Client: This site on the DUF6514 family protein from Cellulosilyticum offers a strand edge with backbone groups to satisfy, flanked by greasy and charged side chains. How does a minibinder accommodate them all?

Target: MTIEKVLVGKNDLPLGTVNYYMIKKLGYYGEDFYGVEVAESSSDQMTSHIEYFSENAAEANELVTALYKNSVSGVHLQEVIDELIH

Starting binder: MSDFIWDIDVEKEEDGSLDAEIDVESEEKGVKAYVFVYLPFDKDKNELKKDQAIISIEADFDEGVSEEERKKIIEEILEKIEELVENGEIPKFN

Predicted starting complex, target first:
């Protein structure tokens, strides 16, 4: 399986970088399925927080843009998406 | 031997939907990941909505694992997760 991802924004911090991606994979029926990735690198750890949640590219793009503009941490990603879509 | 160690815990919700919590690790690849899979229930068809699975991954990588390798590792994890969902093997783990 090949993941496609597009960098939406990048926050350079003194101790590390946070990258915000809109991501896409194939869904169960071969349709495009979208999500977000928040990739955080620090001095001693690299962590990716990923959630695939939507067939709607515009919904994923709006969310990842909001995460980037508000500098949302990856540890809050699942919580944010759960409240948005539930 | 598999490159990954898998620990899968599945819980059925009262509405028929299904939560799977999956710990994945490989010392060789330098990764520890927690995966959450949510399968909604279709009340009209009385079945899980495999096409609307929500997949969440938190992956911690050792220092020195390149961006290209991290992407490849996540692709491998996702391929296995979707195989388990497609084949119905996630409902077999308790």

Consultant: This one pairs its fourth strand with the target strand running from Met46 to Tyr52, and lays its first helix against the target's N-terminus. Structures and outcomes alike come from computational prediction, not from an assay. Each binder mutant is built on and compared with the reference, the best design so far.

Client: Does K50L+D60V compromise recognition of the target?

Consultant: No, predicted recognition is about the same, so the reference stays. In a binder loop, Leu50 rests against target Tyr28, which lysine only grazes. On the pairing strand, Val60 contacts target Gln45 but forfeits aspartate's hydrogen bonds to Gln45 and Thr47. Gain and loss may cancel.

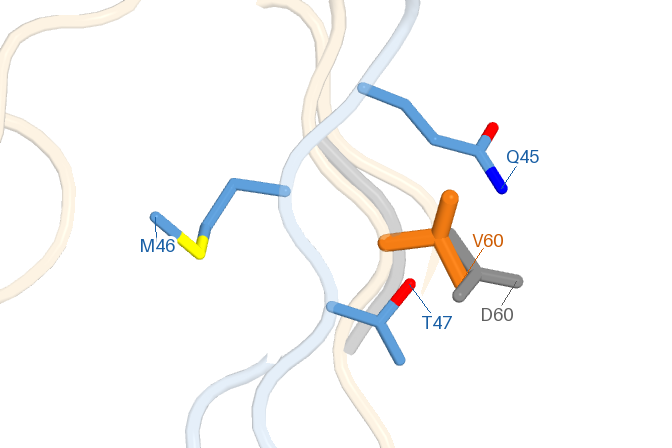
D60V, with the old side chain gray, the new one orange, and target Gln45, Met46 and Thr47 blue. Dashes in these pictures mark polar contacts in a single prediction; the text goes by what most predictions agree on, which may be fewer bonds.

Client: What should Q52K+E63K do to complex formation?

Consultant: It is predicted to be favoured, making this mutant the reference. Both mutations sit in loops. Lys52 forms a salt bridge with target Glu55, where glutamine has no lasting partner. Lys63 skims target Ser43, Asp44 and Gln45, while glutamate skims only Ser43. Positive charge plausibly suits these acidic neighbours, though neither mutation is isolated.

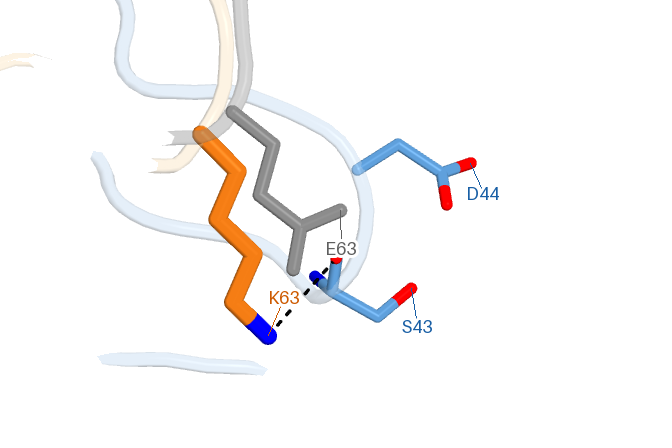
E63K beside target Ser43 and Asp44.

Client: If we swap in A53R+I57L, does the binder hold on any differently?

Consultant: Yes, its modelled hold weakens. Loop residue Ala53 lightly touches target Phe33 and Tyr52; arginine leans on Phe33 and pairs with Glu31, but approaches the positive Lys25. Leu57 keeps its backbone bond to target Ile50 and adds packing. However, binder Lys52 loses its salt bridge, and Ile74 and Leu78 leave target Ile3, perhaps outweighing the gains.

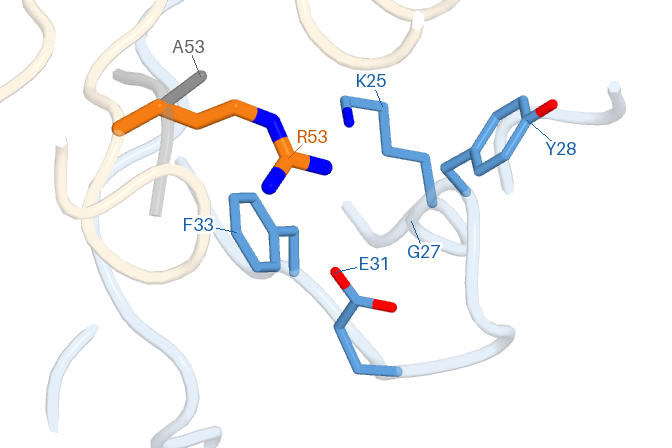
A53R among target Lys25, Tyr28, Glu31 and Phe33.

Client: Briefly, how does I74V fare against the reference?

Consultant: About equally in the prediction, so it is not kept. Valine is one carbon smaller, yet still reaches target Ile3 and Ile50 from the helix.

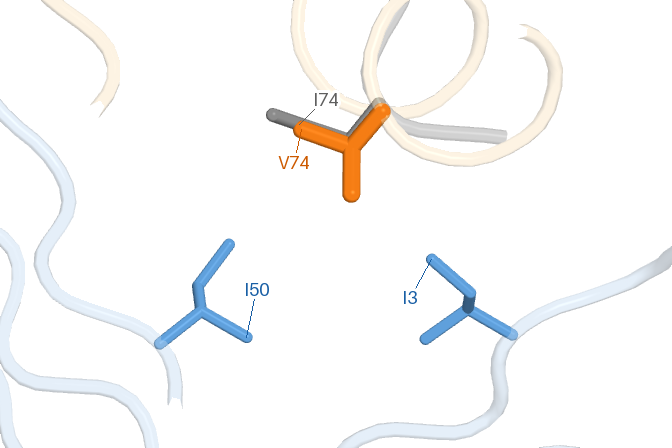
I74V with target Ile3 and Ile50.

Client: Would the binder bind better or worse after F36H+D60N?

Consultant: Better, as modelled, and both are carried forward. On the third strand, His36 hydrogen-bonds to target Gln78, which phenylalanine merely brushes. Asn60 keeps aspartate's hydrogen bond to target Thr47 while shedding the charge and the packing against Gln45. The new polar partnership may help, but the credit belongs to the pair.

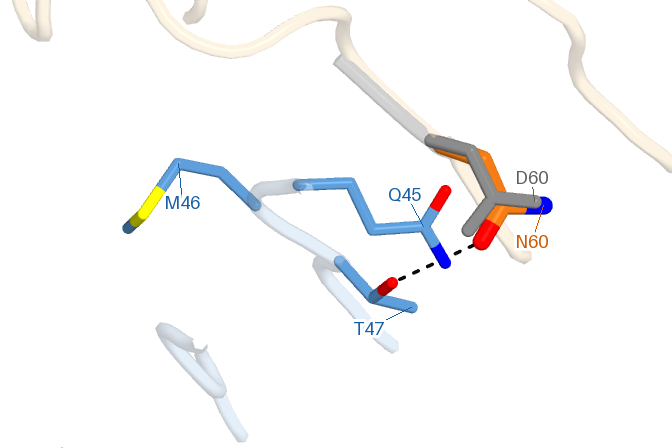
D60N beside target Gln45, Met46 and Thr47.

Client: Tighter or looser binding after K50I?

Consultant: Looser, by prediction. Neither side chain makes lasting target contact from this loop, so there is no direct explanation. Among shifts elsewhere, binder Ser56 loses its hydrogen bond to target Glu51, and binder Lys71 its packing against target Ile3.

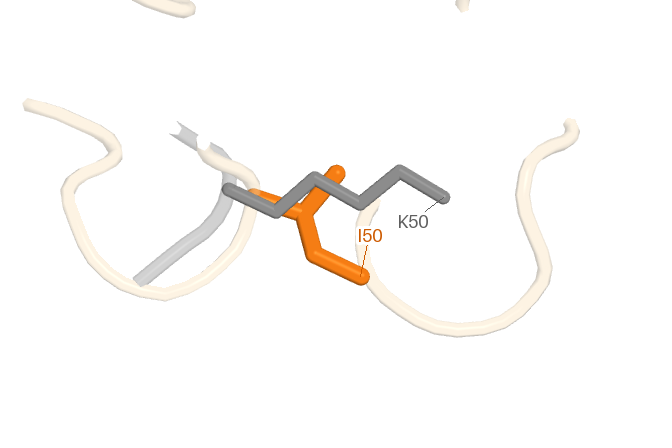
K50I, with no target residue close enough to draw.

Client: Does N60G+F61H compromise recognition?

Consultant: Yes, predicted recognition suffers. Glycine removes the side chain that hydrogen-bonds to target Thr47, while His61 retains phenylalanine's backbone bond to target Met46. Glycine's flexibility may also unsettle the strand, though histidine's greater polarity could share the blame.

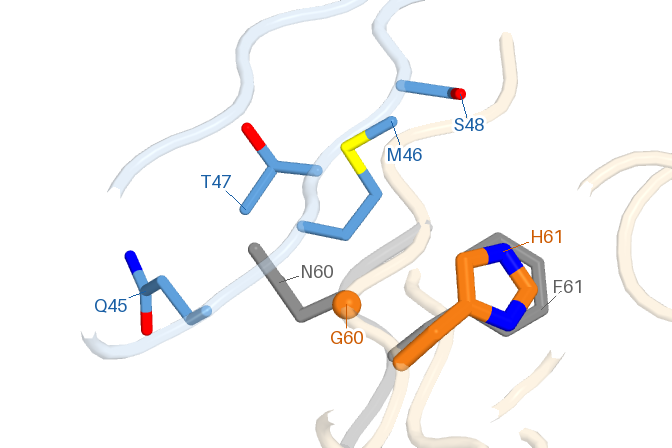
N60G+F61H opposite target Gln45, Met46, Thr47 and Ser48.

Client: What is the forecast for complex formation with D51Q+E67A?

Consultant: It is predicted to be essentially unaffected, and the reference stands. In the loop, Gln51 grazes target Glu31 and Phe33 just as aspartate does. In the helix, Ala67 gives up only faint contacts with target Lys5 and Tyr21.

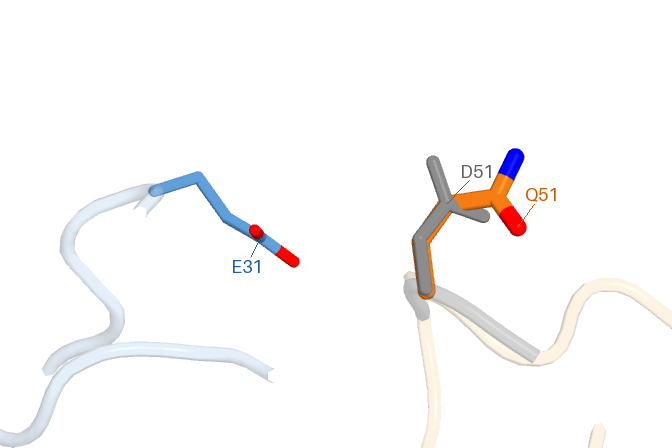
D51Q near target Glu31.

Client: Does swapping in A53S+A59S change the binder's hold?

Consultant: Yes, its computed hold is far weaker. Ser53 keeps alanine's light contacts, and Ser59 on the pairing strand keeps the backbone bond to target Ser48, but neighbouring Asn60 loses its bond to target Thr47. A hydroxyl shielded from water without a partner is costly, which might apply to either serine.

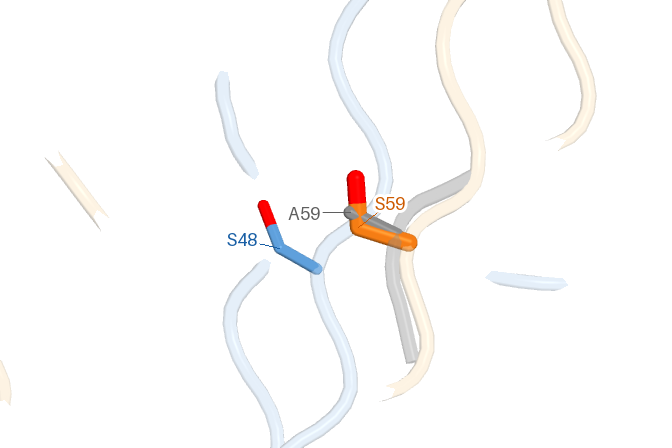
A59S opposite target Ser48.

Client: How does D51L+E75D fare?

Consultant: Worse in the prediction, with the binder sitting differently. Leu51 replaces aspartate's faint contacts with packing against target Lys25 and Phe33, plus a backbone hydrogen bond to Lys25. In the helix, Glu75 lies along target Met1, Thr2 and Ile3 and bonds to Ile3's backbone; the shorter Asp75 instead pairs with target Lys5, close to the like-charged Glu37. Losing that N-terminal anchor may matter, although either mutation could drive the rearrangement.

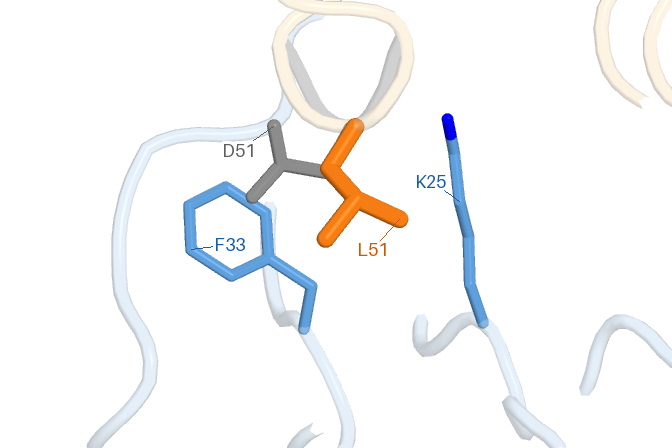
D51L by target Lys25 and Phe33, with the old binder laid onto the new pose.

Client: Would the present reference bind better or worse after I74V?

Consultant: Neither; binding is again expected to be similar, and isoleucine stays. Both side chains meet target Ile3 and Ile50, suggesting that this hydrophobic patch tolerates a little less bulk.

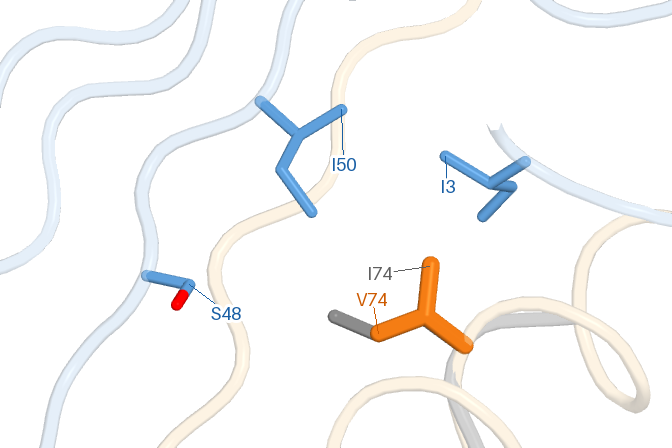
I74V with target Ile3, Ser48 and Ile50.

Client: Tighter or looser after E67R?

Consultant: Looser, as computed. Glu67 sits at the fringe of target Lys5 and Tyr21, whereas arginine finds no stable contact. Since alanine is tolerated here alongside D51Q, repulsion from Lys5 seems likelier than a need for glutamate, but such faint contacts settle little.

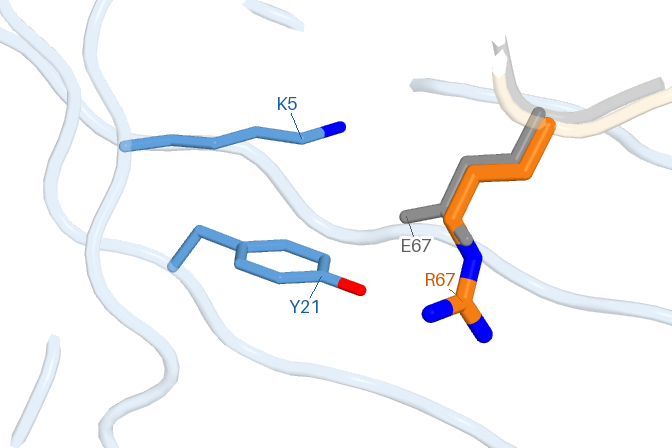
E67R near target Lys5 and Tyr21.

Client: Does E58A+A59I compromise recognition?

Consultant: No, predicted recognition hardly changes, and neither is adopted. Ala58 loses most of glutamate's contact with target His49, while Ile59 preserves the backbone bond to target Ser48. Binder position 59 apparently accepts a larger, nonpolar, strand-favouring residue, at least in this pairing.

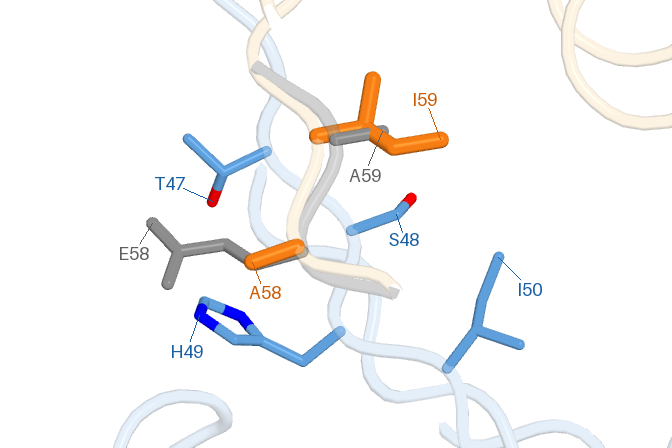
E58A+A59I along target Thr47, Ser48, His49 and Ile50.

Client: What is predicted for complex formation with S56V+A59G?

Consultant: It is predicted to be strongly disfavoured. In the reference, Ser56 hydrogen-bonds to target Glu51 and Ala59 pairs with target Ser48. The mutant cannot be placed reliably, so its contacts are unknown. Valine lacks the hydroxyl and glycine tends to destabilise strands; either could contribute.

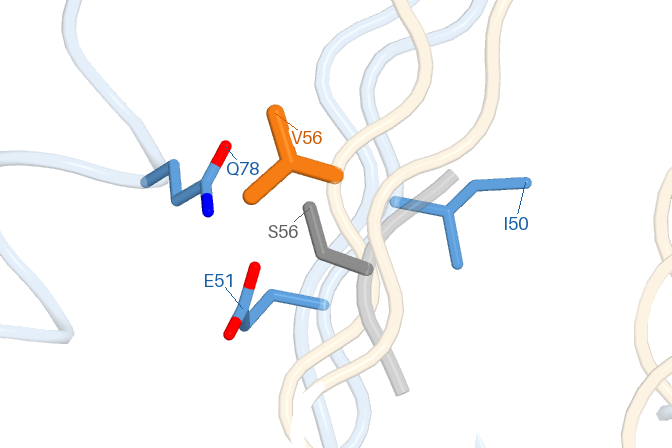
S56V near target Ile50, Glu51 and Gln78, with the mutant laid onto the earlier design's pose.

Client: With E82D swapped in, does the binder hold on differently?

Consultant: Yes, it is predicted to hold on better, and becomes the reference. From the helix, Glu82 touches target Met1 and forms a salt bridge with Lys25; Asp82 instead packs against target Tyr28 and hydrogen-bonds to it. Binder Ile55 gains packing with target Phe33 and Tyr52, and binder Ile57 with target Ile50, although binder Lys52 loses its salt bridge. The shorter acid may let the hydrophobic surfaces settle closer.

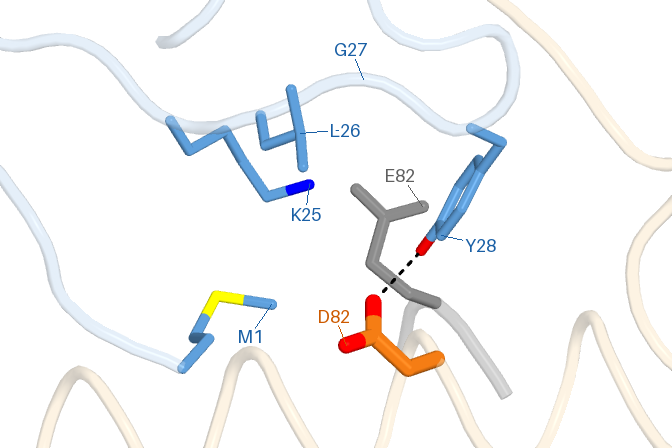
E82D among target Met1, Lys25 and Tyr28.

Client: How does A59N fare against that reference?

Consultant: Far worse, in the prediction. The backbone bond to target Ser48 survives, but binder Ile55 leaves target Phe33 and Tyr52, and binder Asn60 loses its bond to target Thr47. Given the tolerated isoleucine mutant and the poor serine one, polarity looks a likelier cause than size.

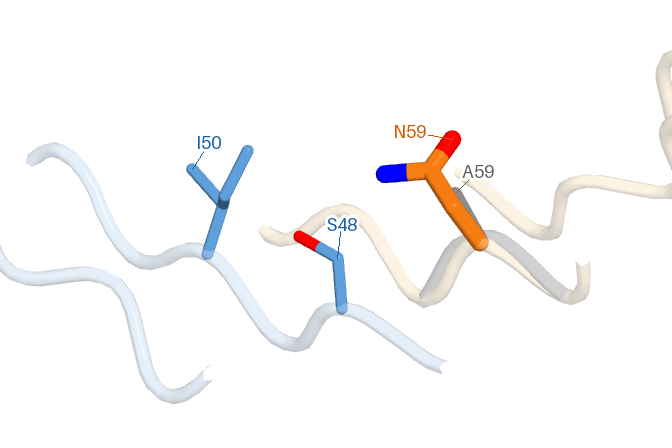
A59N beside target Ser48 and Ile50.

Client: Which design comes out best overall?

Consultant: The one carrying F36H+Q52K+D60N+E63K+E82D. It is predicted to bind far better than the start, with a confidently modelled interface.

Its sequence: MSDFIWDIDVEKEEDGSLDAEIDVESEEKGVKAYVHVYLPFDKDKNELKKDKAIISIEANFDKGVSEEERKKIIEEILEKIDELVENGEIPKFN

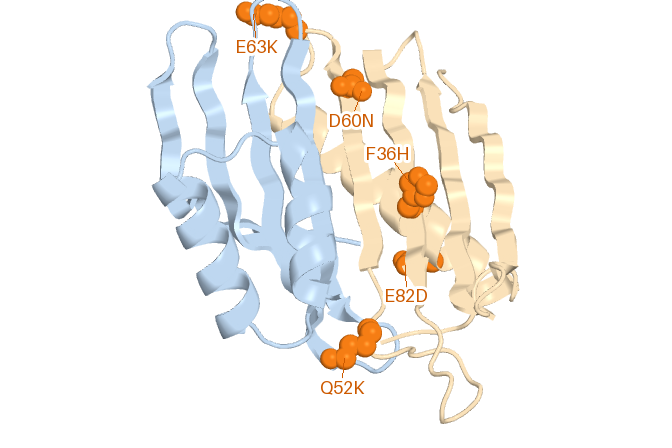
The whole final complex, with the target pale blue, the binder pale orange, and side chains that differ from the start as orange spheres.

Client: So what does this target want from a binder?

Consultant: The predictions favour a strand whose residues 55, 57, 59 and 61 pair backbones with target Tyr52, Ile50, Ser48 and Met46. Those binder side chains are nonpolar in the best design, while Ser56 and Asn60 between them hydrogen-bond to target Glu51 and Thr47. On the helix, they favour aliphatic residues at 74 and 78 against target Ile3, glutamate at 75 reaching its backbone, and aspartate at 82 beside target Tyr28.

Lysines at binder positions 52 and 63 are favoured as a pair, as are His36 and Asn60. In the final model, Lys63 hydrogen-bonds to the target's Ser42–Asp44 loop, while the earlier bonds from Lys52 and His36 do not persist.

Above all, the predictions argue against asparagine at binder position 59, and probably serine or glycine there too. They also disfavour Ile50 and Arg67 in the binder. Extra local contacts deserve caution when, as with A53R+I57L and D51L+E75D, they come at the expense of the helix's contacts with the target's N-terminus.